# A minibinder against a HicB-like antitoxin

The target was the HicB-like antitoxin of toxin-antitoxin system domain-containing protein from the Terrabacteria group.

Target sequence: MSESLQITIVFEDGEDGWIVASIPEVPGAHSQGRTREEARANVVDALRAILELRFGGHAELPAGVDSERLELVIGA

Starting binder: SSEVEKAKNDEELHALFRRVHREHGEILIGILGKDEVDDILLMIENYDKLTPHLKAGLRIVIRRSIREVERILQ

Co-folded model of the target and the binder:
Amino acid sequence: MSESLQITIVFEDGEDGWIVASIPEVPGAHSQGRTREEARANVVDALRAILELRFGGHAELPAGVDSERLELVIGA
Amino acid sequence: SSEVEKAKNDEELHALFRRVHREHGEILIGILGKDEVDDILLMIENYDKLTPHLKAGLRIVIRRSIREVERILQ
């Protein structure tokens, strides 16, 4: 079986009863929720979105390069 | 009074972050690191492609970082 990838979610109190979640390994991955469970789900969505932004475009490859596309699913 | 508290919408908040980056980029990079500053600028440039949860996170980071720049400059 493949090895798992482990990343960290940090939870902290925000304003007005919000809980802020962030992922130190992925700068820019922040979100929030009214509960810890909600903040976790929302930051996982934010992680998926920022990875899509960074890597979701197609590469322009030189002619003749042997390549294939790999699909990764986050938050399924 | 804080400039971040005067921003009334996302567009004003983004413009403020860009101005702080232009005028105080070294301080901003000191707070966030270069990679996070670059990511924030990328997210601002592509704002309409972001999910609502990522947009919420972006607002938090921008406000916190600008408040910290303002504190350092006092």

All structures and binding outcomes described here were computed, and none was measured.

## Helices 3 and 4 of the binder

The first candidate changed N to Y at position 46, L to M at position 54 and I to F at position 60. These edits sharply lowered predicted affinity. Originally, binder N46 lay against target L53, binder L54 against the target's helical A46, A49 and I50, and binder I60 against its strand residues V20 and Q32. The variant could not be placed reliably, so the starting design remained the running best.

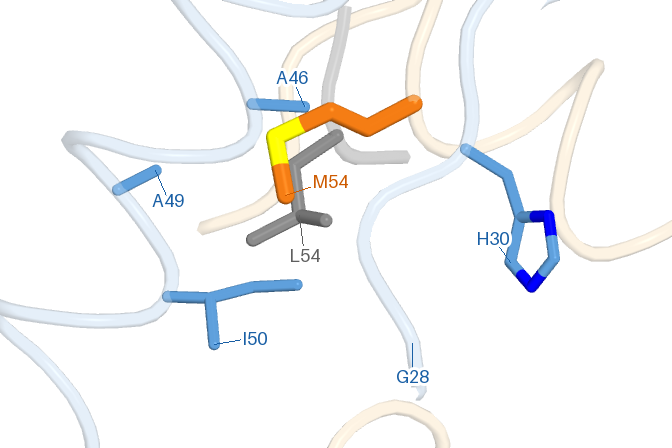
L to M at position 54, with the old side chain gray, the new one orange and target residues, including A46, A49 and I50, blue. Here and below, any dashes link polar atoms that lie close in one sampled model; the discussion ignores those that don't recur across predictions.

With L to E at position 50, I to R at position 60 and R to Y at position 64, the binder likely ranked far below the running best. Its placement became uncertain. Two hydrophobic residues had become charged, and the arginine that paired with target E12 was gone.

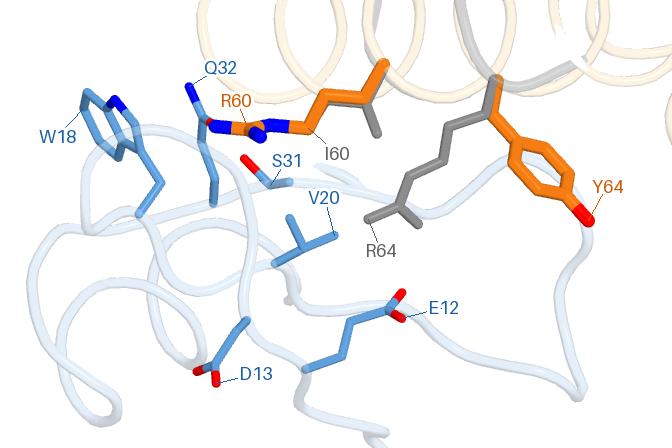
R to Y at position 64 and I to R at position 60, overlaid on the earlier pose near target E12, V20 and Q32.

Comparing E to Q at position 36, L to M at position 54 and R to A at position 67 with the running best gave the running best a large predicted advantage. Binder E36 had touched target P27, and binder R67 had formed a salt bridge with target E15. No dependable arrangement emerged to show which edit mattered.

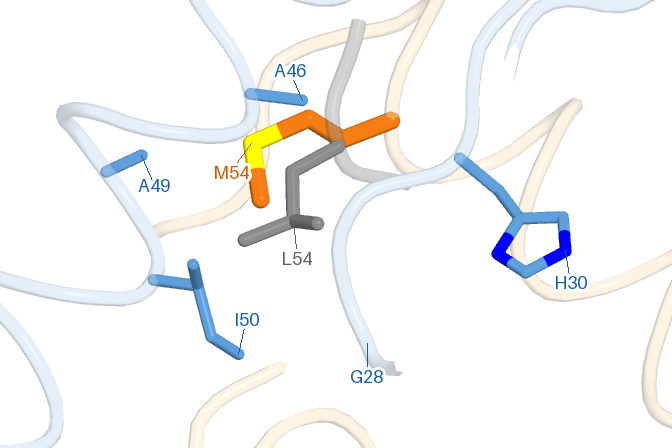
L to M at position 54, beside target A46, A49 and I50.

## Around binder positions 53 and 60

The predicted affinity of the candidate with H to Y at position 53 came out behind the running best. Tyrosine kept the backbone hydrogen bond to target S31 and the packing against target N42 and D45. It lost histidine's hydrogen bond to N42, a plausible reason for the decline.

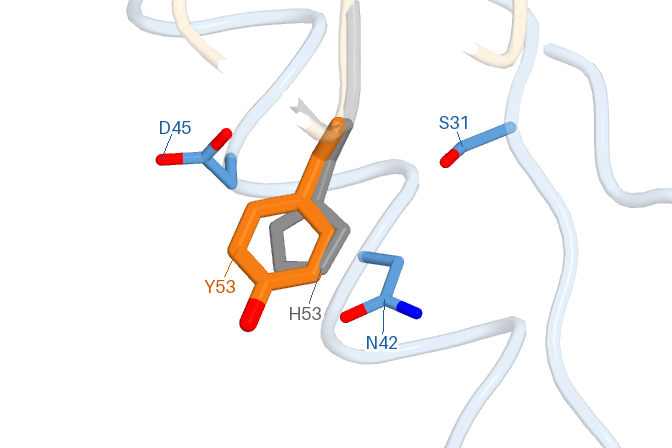
H to Y at position 53, beside target S31, N42 and D45.

Following H to K at position 53, the complex showed severely impaired predicted binding and no settled geometry. Although target D45 offered a negative charge nearby, a flexible positive side chain apparently could not replace the ring.

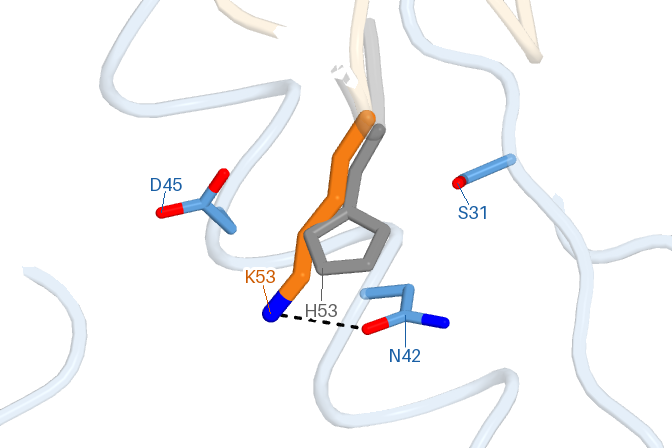
H to K at position 53, near target S31, N42 and D45.

Changing I to T at position 60 greatly lowered expected affinity and left the binder's placement unclear. Threonine branches like isoleucine but is smaller and polar, so it probably covered target V20 and Q32 poorly.

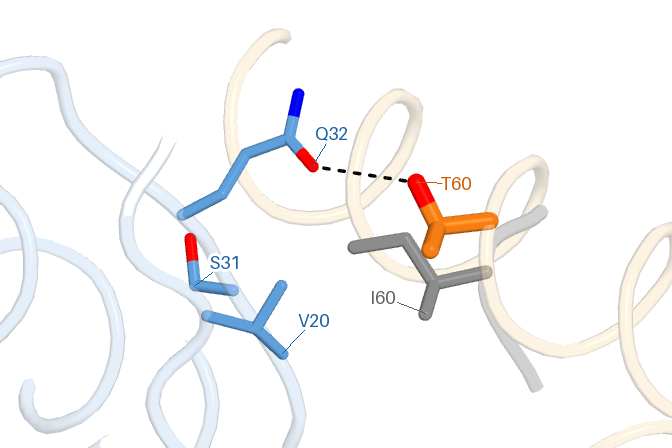
I to T at position 60, facing target V20 and Q32.

With I to Y at position 60, the binder likely ranked far below the running best, again without a trustworthy pose. Together with threonine, this suggested that the surface at target V20 and Q32 favored a nonpolar side chain of moderate size.

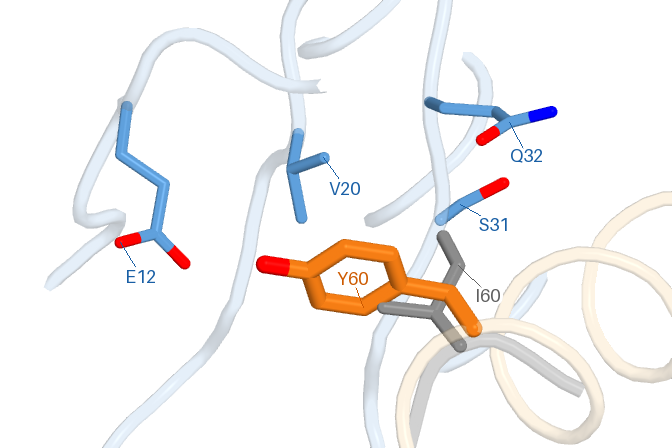
I to Y at position 60, near target E12, V20 and Q32.

The next candidate combined N to M at position 46, L to Y at position 54 and I to S at position 60, and predicted binding strongly favored the running best. Its contacts could not be assigned. Tyrosine may have crowded the target helix, or serine left target V20 uncovered.

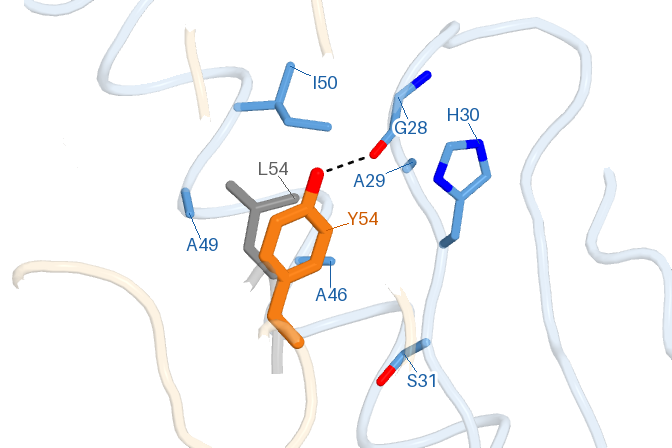
L to Y at position 54, among target H30, A46, A49 and I50.

## Along the target's loop, strand and helix

With H to L at position 21, K to R at position 49 and V to I at position 61, modelled affinity came out ahead of the running best. Binder I61 kept valine's contact with target H30 and also reached target G28. Binder R49 only grazed target L53, and position 21 made no lasting contact before or after. The extra packing may have helped, but no edit was tested alone. All three were carried into the new running best.

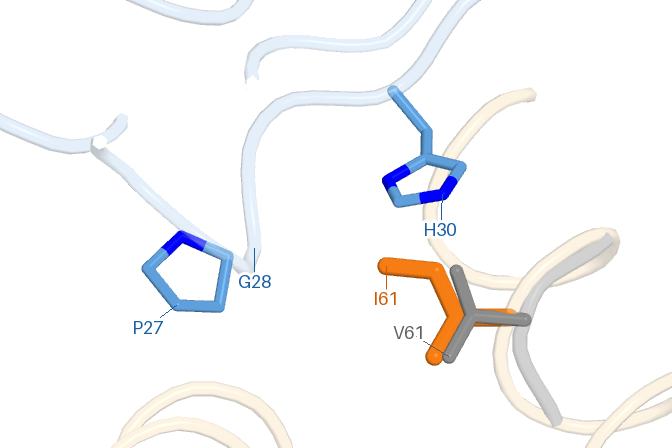
V to I at position 61, beside target P27, G28 and H30.

Following L to Y at position 42, H to K at position 53 and A to E at position 56, computed binding was greatly impaired. Binder L42 had rested on target L53, and binder A56 had brushed target Q32. No reliable complex emerged, as had happened with the lysine edit alone.

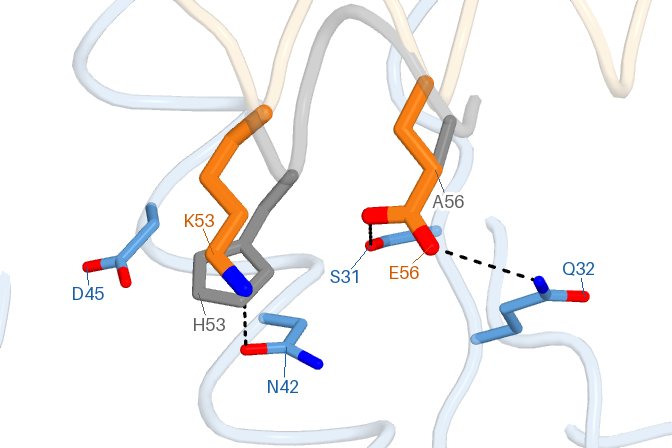
H to K at position 53 and A to E at position 56, near target Q32, N42 and D45.

Changing D to N at position 39, H to F at position 53 and L to A at position 54 lowered predicted affinity. Binder position 39 traded its salt bridge with target R54 for a hydrogen bond to the backbone of target P27. Phenylalanine, like tyrosine, preserved the packing but lost the hydrogen bond to target N42. Alanine reached target A46 but no longer A49 or I50. Any of these losses could have contributed.

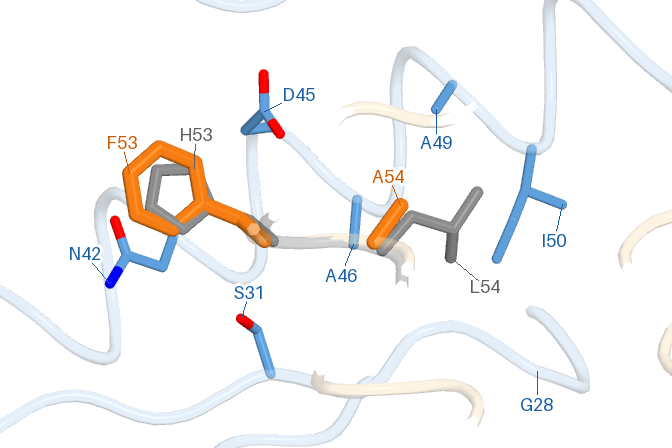
H to F at position 53 and L to A at position 54, near target N42, D45, A46 and I50.

With H to L at position 53, the binder likely ranked far below the running best. Only ring-bearing residues at this position had retained a well-defined pose, suggesting that a flat shape suited target N42 and D45.

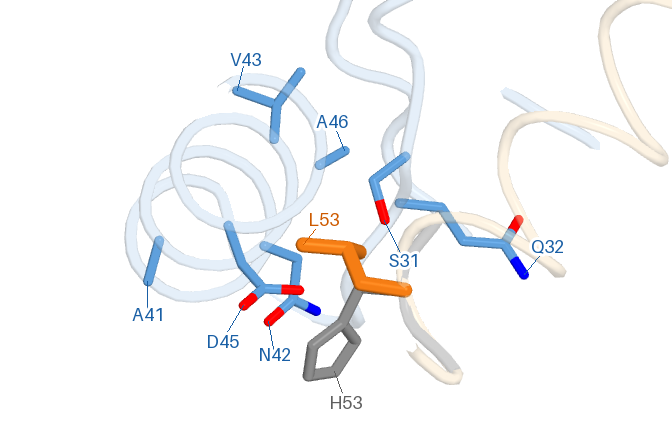
H to L at position 53, overlaid on the earlier pose near target S31, N42 and D45.

Against A to L at position 56, G to Y at position 57 and R to V at position 64, the running best held a wide predicted lead. The variant's position was unresolved. Bulky groups had replaced small ones beside target H30, S31 and Q32, possibly crowding that strand, and valine could not form a salt bridge with target E12.

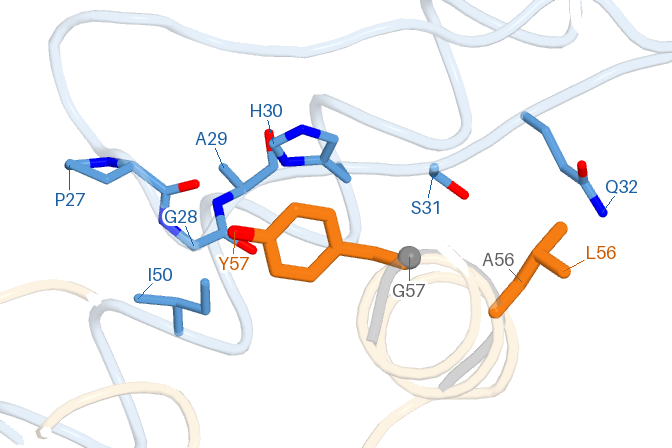
G to Y at position 57 and A to L at position 56, overlaid on the earlier pose near target H30, S31 and Q32.

## Binder positions 56 and 39

For A to R at position 56, expected affinity came out far behind the running best. Arginine packed against target Q32, which alanine had only skimmed, and binder D39 gained contact with target I50. These added contacts did not explain the result.

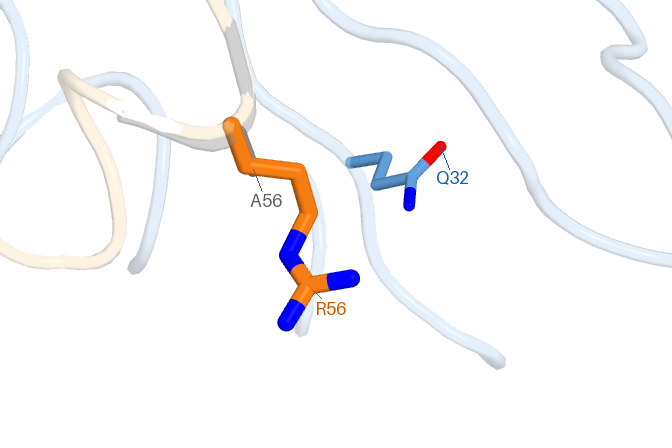
A to R at position 56, beside target Q32.

Following D to M at position 39, the complex showed greatly improved predicted binding. Aspartate had formed a salt bridge with target R54, whereas methionine packed against target P27, I50, L53 and R54. Binder D35 also gained contact with target P27, while binder M43 lost its contact with target I50. Covering this largely nonpolar patch was probably worth more than the charge pair, which had to compete with water. This candidate became the running best.

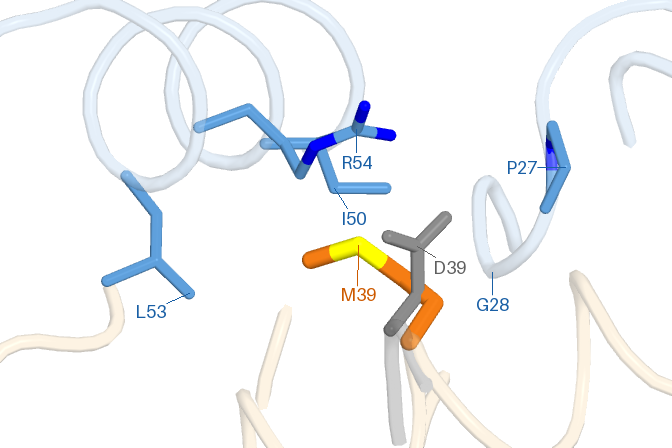
D to M at position 39, among target P27, I50, L53 and R54.

Changing A to H at position 56 lowered modelled affinity. Both residues made only glancing contact with target Q32, so the cause was unclear, although alanine had again fared better than a larger residue.

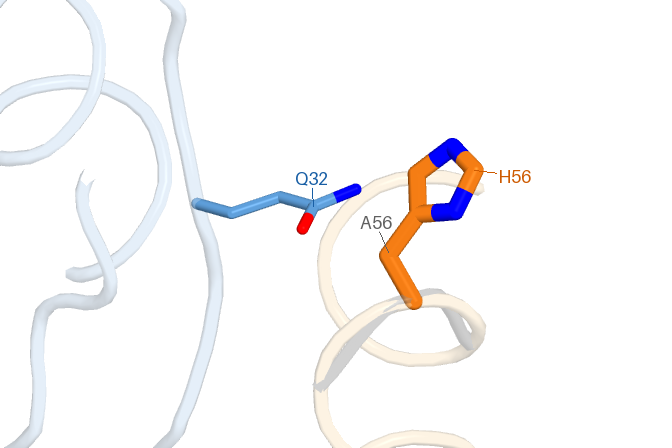
A to H at position 56, beside target Q32.

## Facing the target helix

With L to E at position 42, T to S at position 51 and I to V at position 61, the binder likely ranked alongside the running best. Binder E42 still touched target L53 and added packing and a salt bridge with target R54. Serine kept the hydrogen bond to target D45 but lost the packing there, and valine no longer reached target G28. Gains and losses may have cancelled, and the edits were not kept.

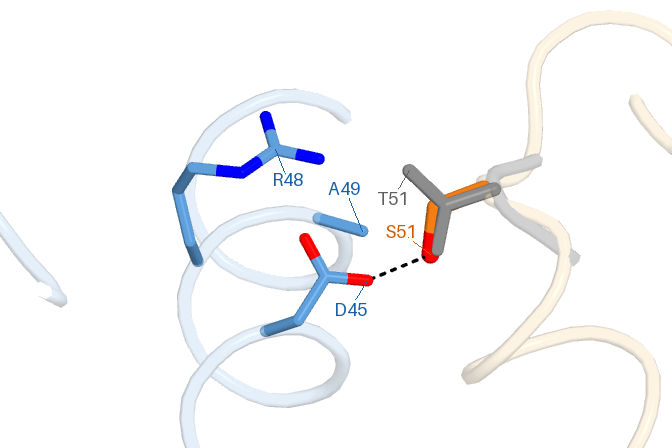
T to S at position 51, near target D45, R48 and A49.

Setting L to V at position 54 against the running best gave the running best the predicted advantage. The shorter valine touched target A46 and A49 but missed I50, and binder T51 and H53 stopped packing against target D45. New contacts from binder E36 to target G28 and binder A56 to target Q32 apparently did not compensate.

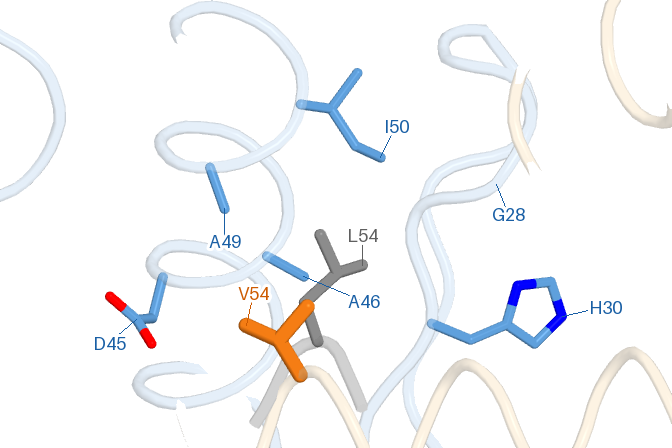
L to V at position 54, near target D45, A46, A49 and I50.

For L to S at position 50, computed affinity came out behind the running best. This binder loop position lost its faint contact with target L53, and neighboring binder T51 lost its packing on target D45. Leucine may have helped hold the loop in shape.

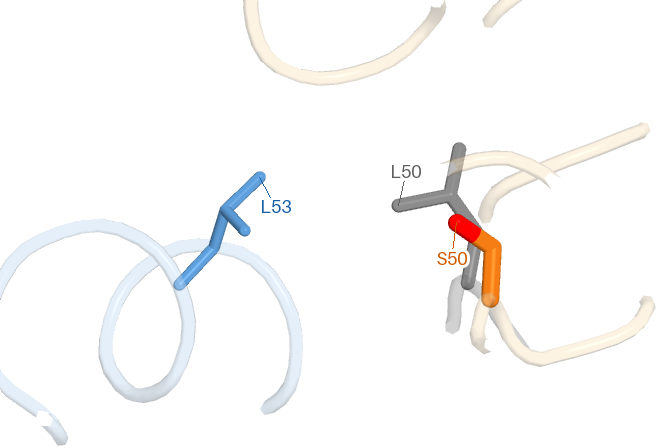
L to S at position 50, near target L53.

## What the target wants from a binder

The best design overall carried H to L at position 21, K to R at position 49, V to I at position 61 and D to M at position 39. It was predicted to bind far better than the start, with a confidently modelled interface.

Final binder: SSEVEKAKNDEELHALFRRVLREHGEILIGILGKDEVDMILLMIENYDRLTPHLKAGLRIIIRRSIREVERILQ

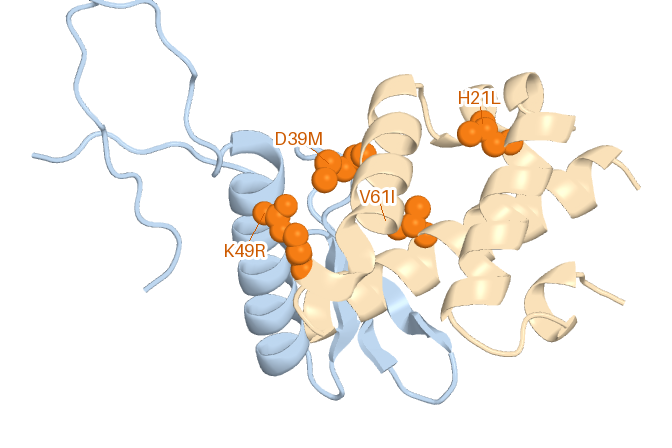
The final complex, with the target pale blue, the binder pale orange and side chains that differ from the start as orange spheres.

The predictions favored a flexible hydrophobic methionine at binder position 39, spanning target P27 and the helix around I50. On the binder's helix 4, they favored histidine at 53 for its ring and hydrogen bond to target N42, leucine at 54 to reach target I50, and isoleucine at 60 against target V20 and Q32. A branched nonpolar residue suited position 61, though isoleucine's advantage over valine was never isolated.

The best design also retained T51, hydrogen-bonded to target D45, and R64 and R67, paired with target E12 and E15. These binder residues were edited only in combinations, so their individual worth remained uncertain.

The predictions disfavored larger residues at binder position 56, replacing the histidine at 53, shortening the leucines at 50 or 54, and polar or bulky aromatic residues at 60.